Q: The target is UPF0235 protein DCY54_05825 from Chlamydiota, with this sequence: MTILVVKVTAQASHHSFVSWDQKMLRVRLKAAPEKGQANAALLIYLSRMLGIPRQAIEMTRGHTSRVKYLKIDGVSREALSERIEKSLSLESHQK

The starting binder is this nanobody, numbered sequentially: QVQLVESGGGLVQPGRSLRLSCAASGYTLSNEGLAWYRQAPGKQRELVASITTYGLALYADSVKGRFTISRDNGKNTVYLQMNSLKPEDTAVYYCNVLAYNYWGQGTQVTVSS

Predicted starting complex, target first:
Amino acid sequence: MTILVVKVTAQASHHSFVSWDQKMLRVRLKAAPEKGQANAALLIYLSRMLGIPRQAIEMTRGHTSRVKYLKIDGVSREALSERIEKSLSLESHQK
Amino acid sequence: QVQLVESGGGLVQPGRSLRLSCAASGYTLSNEGLAWYRQAPGKQRELVASITTYGLALYADSVKGRFTISRDNGKNTVYLQMNSLKPEDTAVYYCNVLAYNYWGQGTQVTVSS
Repeated sequence: MTILVVKVTAQASHHSFVSWDQKMLRVRLKAAPEKGQANAALLIYLSRMLGIPRQAIEMTRGHTSRVKYLKIDGVSREALSERIEKSLSLESHQK
Repeated sequence: QVQLVESGGGLVQPGRSLRLSCAASGYTLSNEGLAWYRQAPGKQRELVASITTYGLALYADSVKGRFTISRDNGKNTVYLQMNSLKPEDTAVYYCNVLAYNYWGQGTQVTVSS
């Protein structure tokens, strides 16, 4: 079990990973900021970007905050960090 | 209706190769993370490989270096190339869309002398 801390900026023009400092992943989401829509969009987006089954990602804290705490099953912290870094690198090169 | 159809399984000898395919209908895979799982009799289903929407491939330790996941968005299809097959790879293999609960019916792979 690994905890991922994510800071979310909603109402962006598109979904993107912004930065990773080994402690907090910053993301932008296209979704509206309220009533769980941003939360659902976040989990779907992370599943797609990090190759993690959606059902292995659970938001345990921060449902109404811009800072979210996610429990991730089946992925070590080291593996998760590597995937985040790879995803940031691939997004940067696709610009 | 969303359908995922796996194919390419069979009976092969140890050390041989198989290529599995999973074609989708009623759903476009191009922006999805995709996965292959397997389940041997009496065991829990396990994640074998996944591929992110940007093409980053991820593998279970037991198959790393032997299996390759890939995607062809133009054919709405995900593949699993399985090389150097071992008897312990014997299982039903399923494809899955990671962000949703879309599953195929599976294809049997049997590796035996």

A: Every structure described here, and every gain, loss or lack of change, is computed rather than measured.

Q: What happens with G33→D + L98→V + Y100→W in the binder?

A: The modelled interface deteriorates sharply, so the starting sequence remains the working design. The binder adopts a different pose, in which D33 of CDR1 forms a salt bridge with target R83. In CDR3, position 98 loses its backbone hydrogen bonds to target S47 and R54, and position 100 moves from target I44 to L90. No single substitution can be blamed.

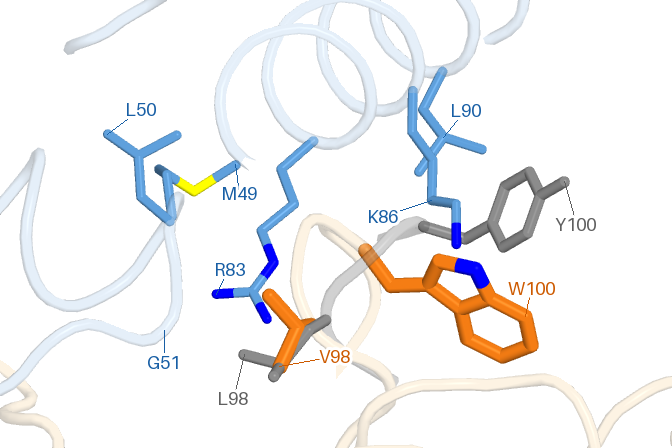
L98→V + Y100→W near target L50, G51 and L90, with the old binder laid onto the new pose, old side chains gray, new ones orange and target residues blue. Each close-up shows one of several predicted models, with close polar atoms joined by dashes; the description keeps to bonds found in a majority of the models.

Q: What about L58→F in CDR2?

A: It is expected to enhance affinity and enters the working design. Leucine touches target G51 and R83, while phenylalanine rests against R83 alone, and binder L56 gains contact with target L90. A flat aromatic ring may suit the arginine side chain better than a branched one does.

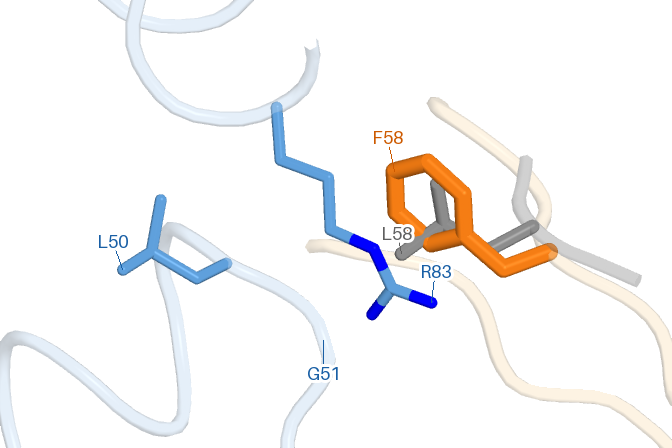
L58→F beside target L50, G51 and R83.

Q: How does N31→Y + Y54→L fare?

A: The modelled interface improves, and both are kept. In CDR1, Y31 only grazes target R48, giving up the backbone hydrogen bond that N31 makes. In CDR2, L54 retains target M49 and L90 but trades E91 and Q94 for S87, while binder T53 gains contact with target R48 and M49. The smaller leucine may fit this hydrophobic patch more closely, though neither substitution is isolated here.

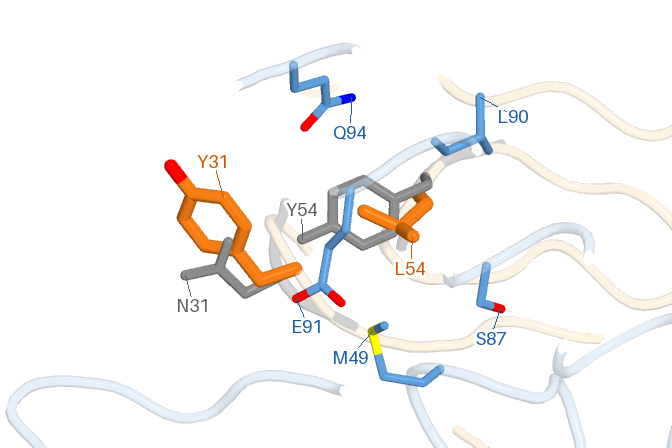
N31→Y + Y54→L, with target M49, S87, L90, E91 and Q94.

Q: And G33→A + L54→F + Y100→P, one in each CDR?

A: This step is predicted to be very harmful and is dropped. A33 meets target R48 more fully than glycine does, and F54 exchanges target S87 for Q94. Proline loses the tyrosine's contact with target I44 and its hydrogen bond to R48. Binder T53 also loses its packing, and binder L98 its backbone bond to target R54, suggesting that both CDR2 and CDR3 are unsettled.

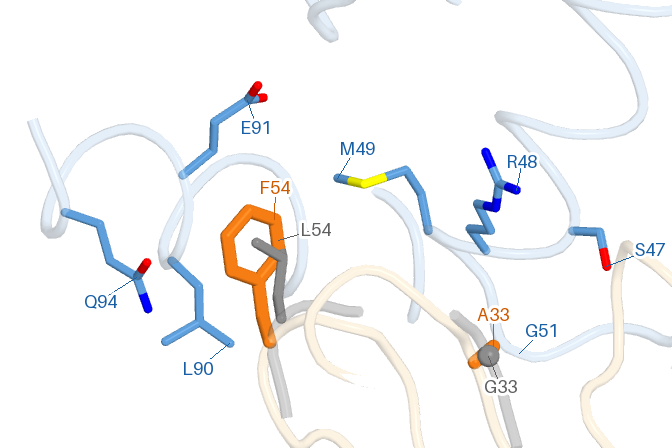
G33→A + L54→F near target R48, M49, L90 and Q94.

Q: What does Y31→N + L98→S do?

A: It is expected to reduce affinity, so the working design stands. Either residue at 31 only brushes target R48. S98 keeps the backbone bond to target R54 but loses leucine's contacts with the target loop of G51, I52 and P53. The likely cost is that a small, polar serine leaves this nonpolar surface uncovered.

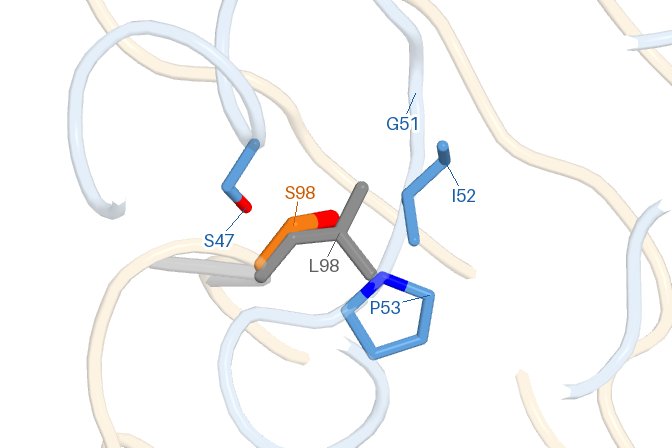
L98→S beside target S47, G51, I52 and P53.

Q: How about L54→F + L56→F + N101→L?

A: The modelled interface deteriorates, and none is kept. F56 touches target K86 and L90 just as leucine does, and position 101 in CDR3 still hardly reaches target Q55. F54 again swaps target S87 for Q94, and binder T53 again loses its packing against target R48 and M49. That recurrence hints that a ring at 54 displaces its neighbor.

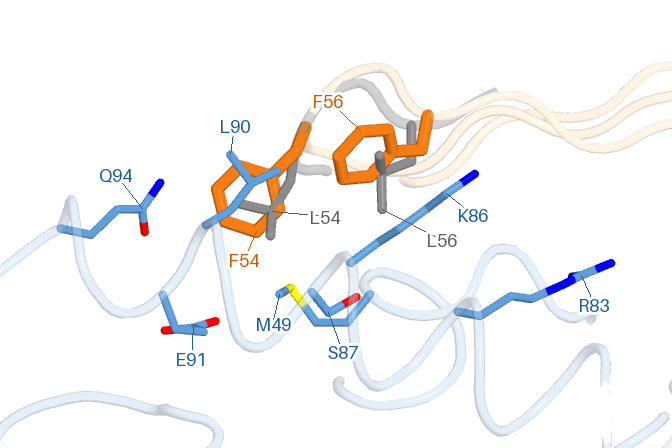
L54→F + L56→F among target M49, K86, S87, L90 and Q94.

Q: What is the effect of Y31→D alone?

A: It is predicted to be harmless but no help, so Y31 stays. Aspartate, like tyrosine, makes only glancing contact with target R48, and no salt bridge appears despite the opposite charges.

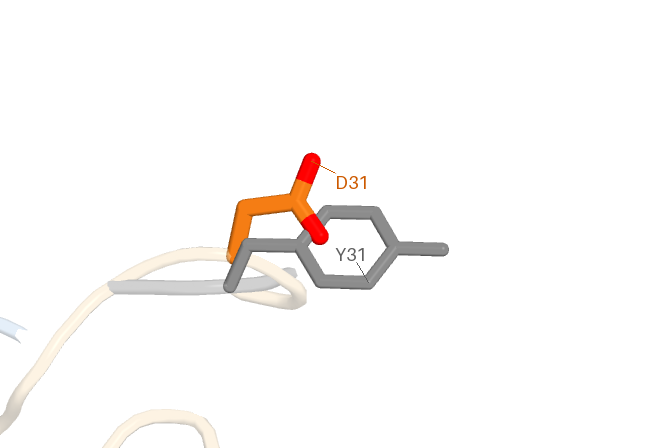
Y31→D, with no target residue near enough to draw.

Q: And Y31→D + T53→V + A57→G?

A: Together they are predicted to be helpful, and all three join the working design. D31 now makes a backbone hydrogen bond to target R48. In CDR2, V53 preserves threonine's backbone bond to target R48 and its contacts with R48 and M49, while position 57 has no stable contact before or after. Valine replaces a hydroxyl with a methyl, which may suit the methionine, and glycine may relax the loop, but the credit cannot be divided.

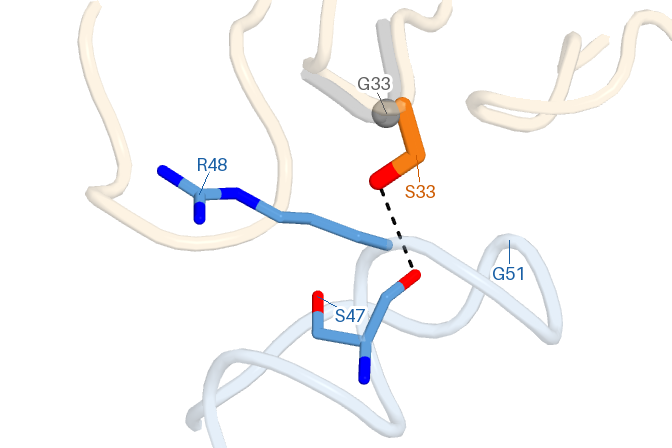
Y31→D + T53→V, with target R48 and M49.

Q: Before those three substitutions comes a step with G33→S, made while the working design still has Y31, T53 and A57. How does it compare?

A: Expected affinity is about the same, and glycine is retained. Serine adds a hydrogen bond to the backbone of target S47 and fuller contact with R48, and binder N101 gains a hydrogen bond to target Q55. However, binder S50 loses its bond to target G51, and binder A99 leaves target I44, so the gains and losses may cancel.

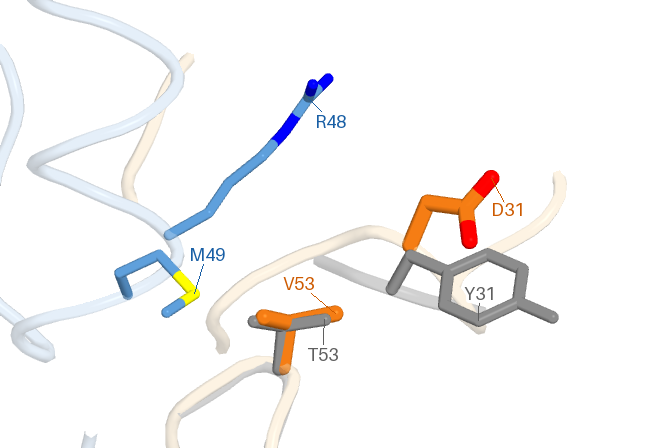
Y31→D + T53→V beside target R48 and M49.

Q: With D31, V53 and G57 in place, what does S30→A do?

A: The modelled interface is essentially unchanged, and serine stays. Neither residue at this CDR1 position holds a contact with the target.

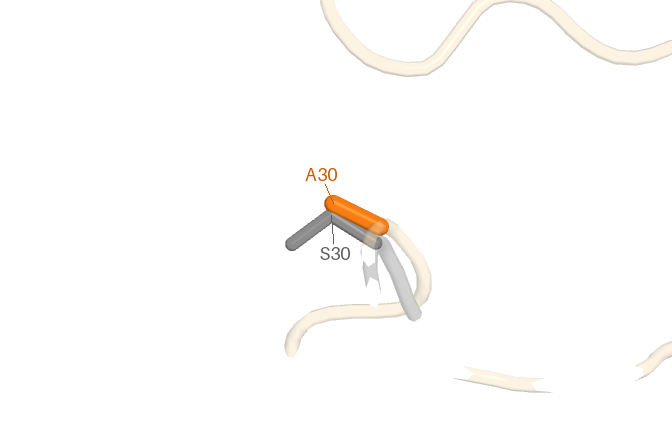
S30→A, with no target residue within drawing distance.

Q: What follows from E32→R + L98→Y + A99→V?

A: A large drop in affinity is predicted, and the step is discarded. In the working design, E32 forms a salt bridge with target R48, L98 covers the target loop, and A99 touches target I44. The variant cannot be placed reliably, so its contacts are unknown. Charge repulsion at 32 and crowding in CDR3 are plausible causes.

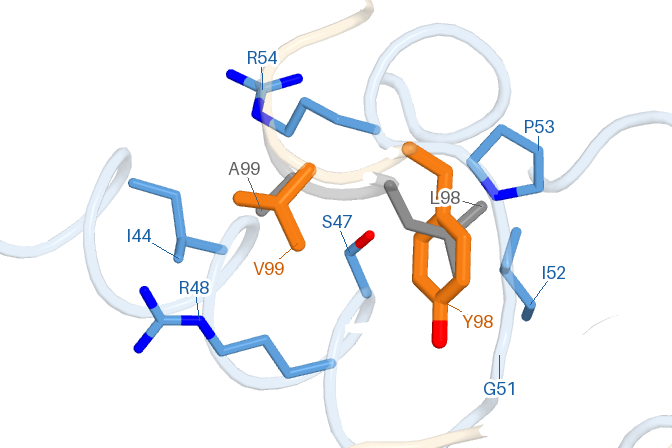
L98→Y + A99→V, with target I44, G51, I52, P53 and R54.

Q: And L98→F by itself?

A: It is predicted to be very harmful, so leucine remains. Phenylalanine keeps the loop contacts and the backbone bond to target R54, and even adds target S47. Elsewhere, though, binder L47, S50 and A99 lose their packing against target P53, G51 and I44, respectively. The larger ring may wedge the surrounding surfaces apart.

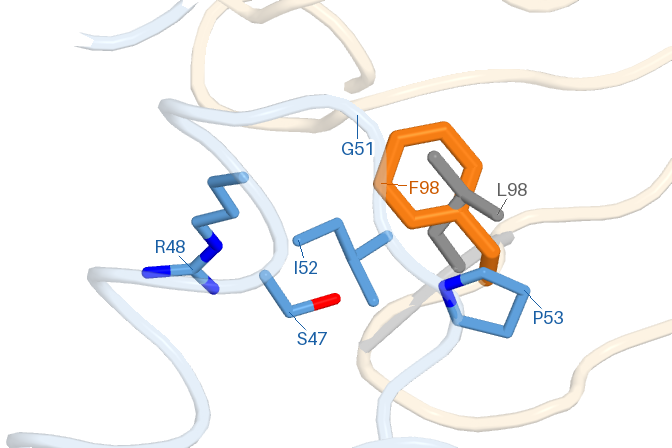
L98→F beside target S47, G51, I52 and P53.

Q: How does T52→Y + F58→Y in CDR2 turn out?

A: The modelled interface deteriorates greatly, and neither is adopted. Y52 adds target G51 to threonine's contacts with M49 and L50, but Y58 loses target R83. Binder L54 and G57 gain backbone hydrogen bonds to target K86 and R83, while binder D31 and S50 lose their hydrogen bonds and binder L47 leaves target P53. Extra bulk may be shifting CDR2 at the expense of the rest.

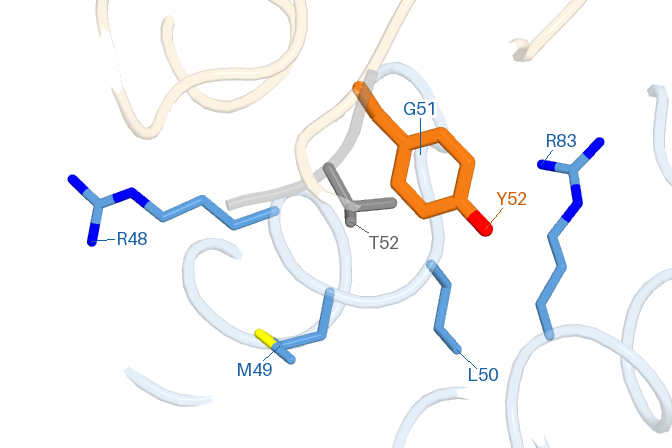
T52→Y near target M49, L50, G51 and R83.

Q: What about S30→R + G33→A + Y100→P?

A: Expected affinity hardly moves, and the working design stays. R30 finds no lasting partner, A33 leans on target R48, and P100 loses target I44, as does binder A99. The backbone bonds from binder D31 and L98 also disappear, so the contacts do not explain the neutral result. The earlier step with A33 and P100 fares far worse, perhaps because of its F54 or its different background.

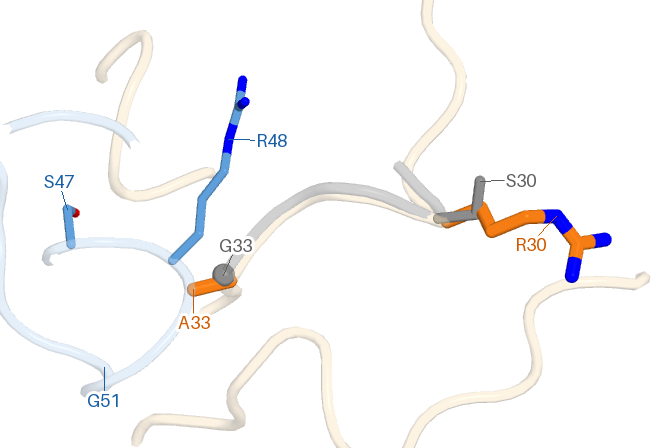
S30→R + G33→A, with target S47, R48 and G51.

Q: What does L98→D do?

A: It is expected to reduce affinity greatly and is not kept. The backbone bond to target R54 and the contact with P53 survive, but G51 and I52 are lost. Placing a charge against this nonpolar loop probably adds the cost of stripping away its water.

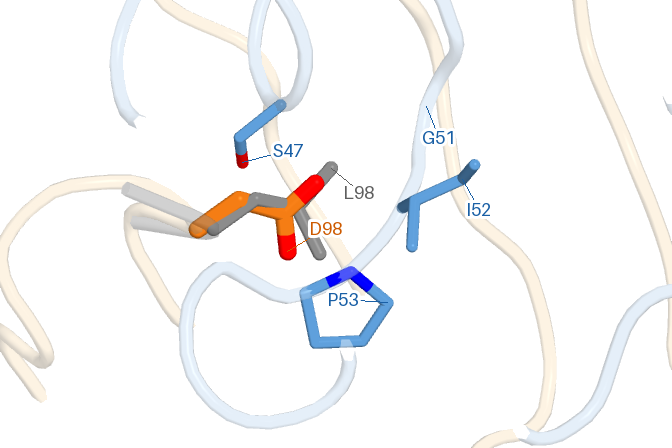
L98→D beside target S47, G51, I52 and P53.

Q: And V53→I?

A: It is predicted to be harmless, with no gain, so valine stays. Isoleucine makes the same backbone bond to target R48 and the same contacts with R48 and M49, suggesting room for an extra carbon but little use for it.

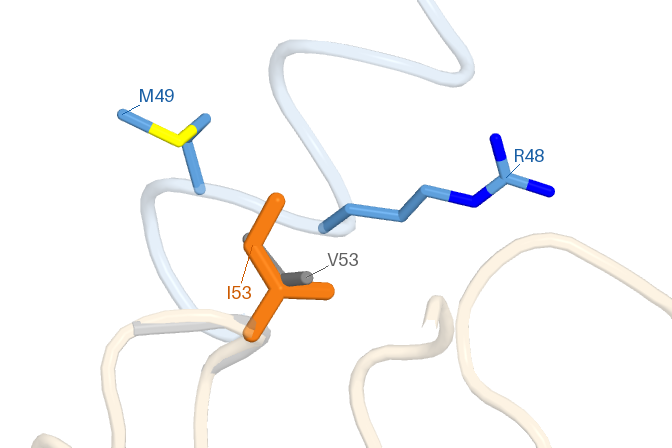
V53→I next to target R48 and M49.

Q: Which design is best overall?

A: The one carrying N31→D + T53→V + Y54→L + A57→G + L58→F. Its interface is modelled with confidence, and its predicted binding is far better than at the start.

Its sequence is: QVQLVESGGGLVQPGRSLRLSCAASGYTLSDEGLAWYRQAPGKQRELVASITVLGLGFYADSVKGRFTISRDNGKNTVYLQMNSLKPEDTAVYYCNVLAYNYWGQGTQVTVSS

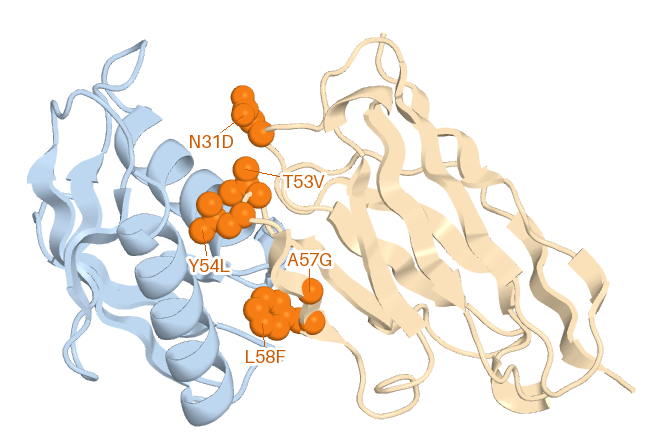
The final complex, with the target pale blue, the binder pale orange and side chains that differ from the start as orange spheres.

Q: What does this target want from a binder?

A: The predictions favor leucine at binder position 98, covering target G51, I52 and P53 while its backbone bonds to R54. In CDR2, they favor valine or isoleucine at 53 against target R48 and M49, leucines at 54 and 56 around target L90, and phenylalanine at 58 against target R83. The best model also retains binder E32's salt bridge to target R48, S50's hydrogen bond to target G51, and a small T52 against target M49 and L50.

Binder positions 30 and 31 appear tolerant. The predictions argue against aspartate or phenylalanine at 98 and, less certainly because the substitutions come in groups, against small residues at 98, a positive charge at 32, and aromatic rings at 52 or 54.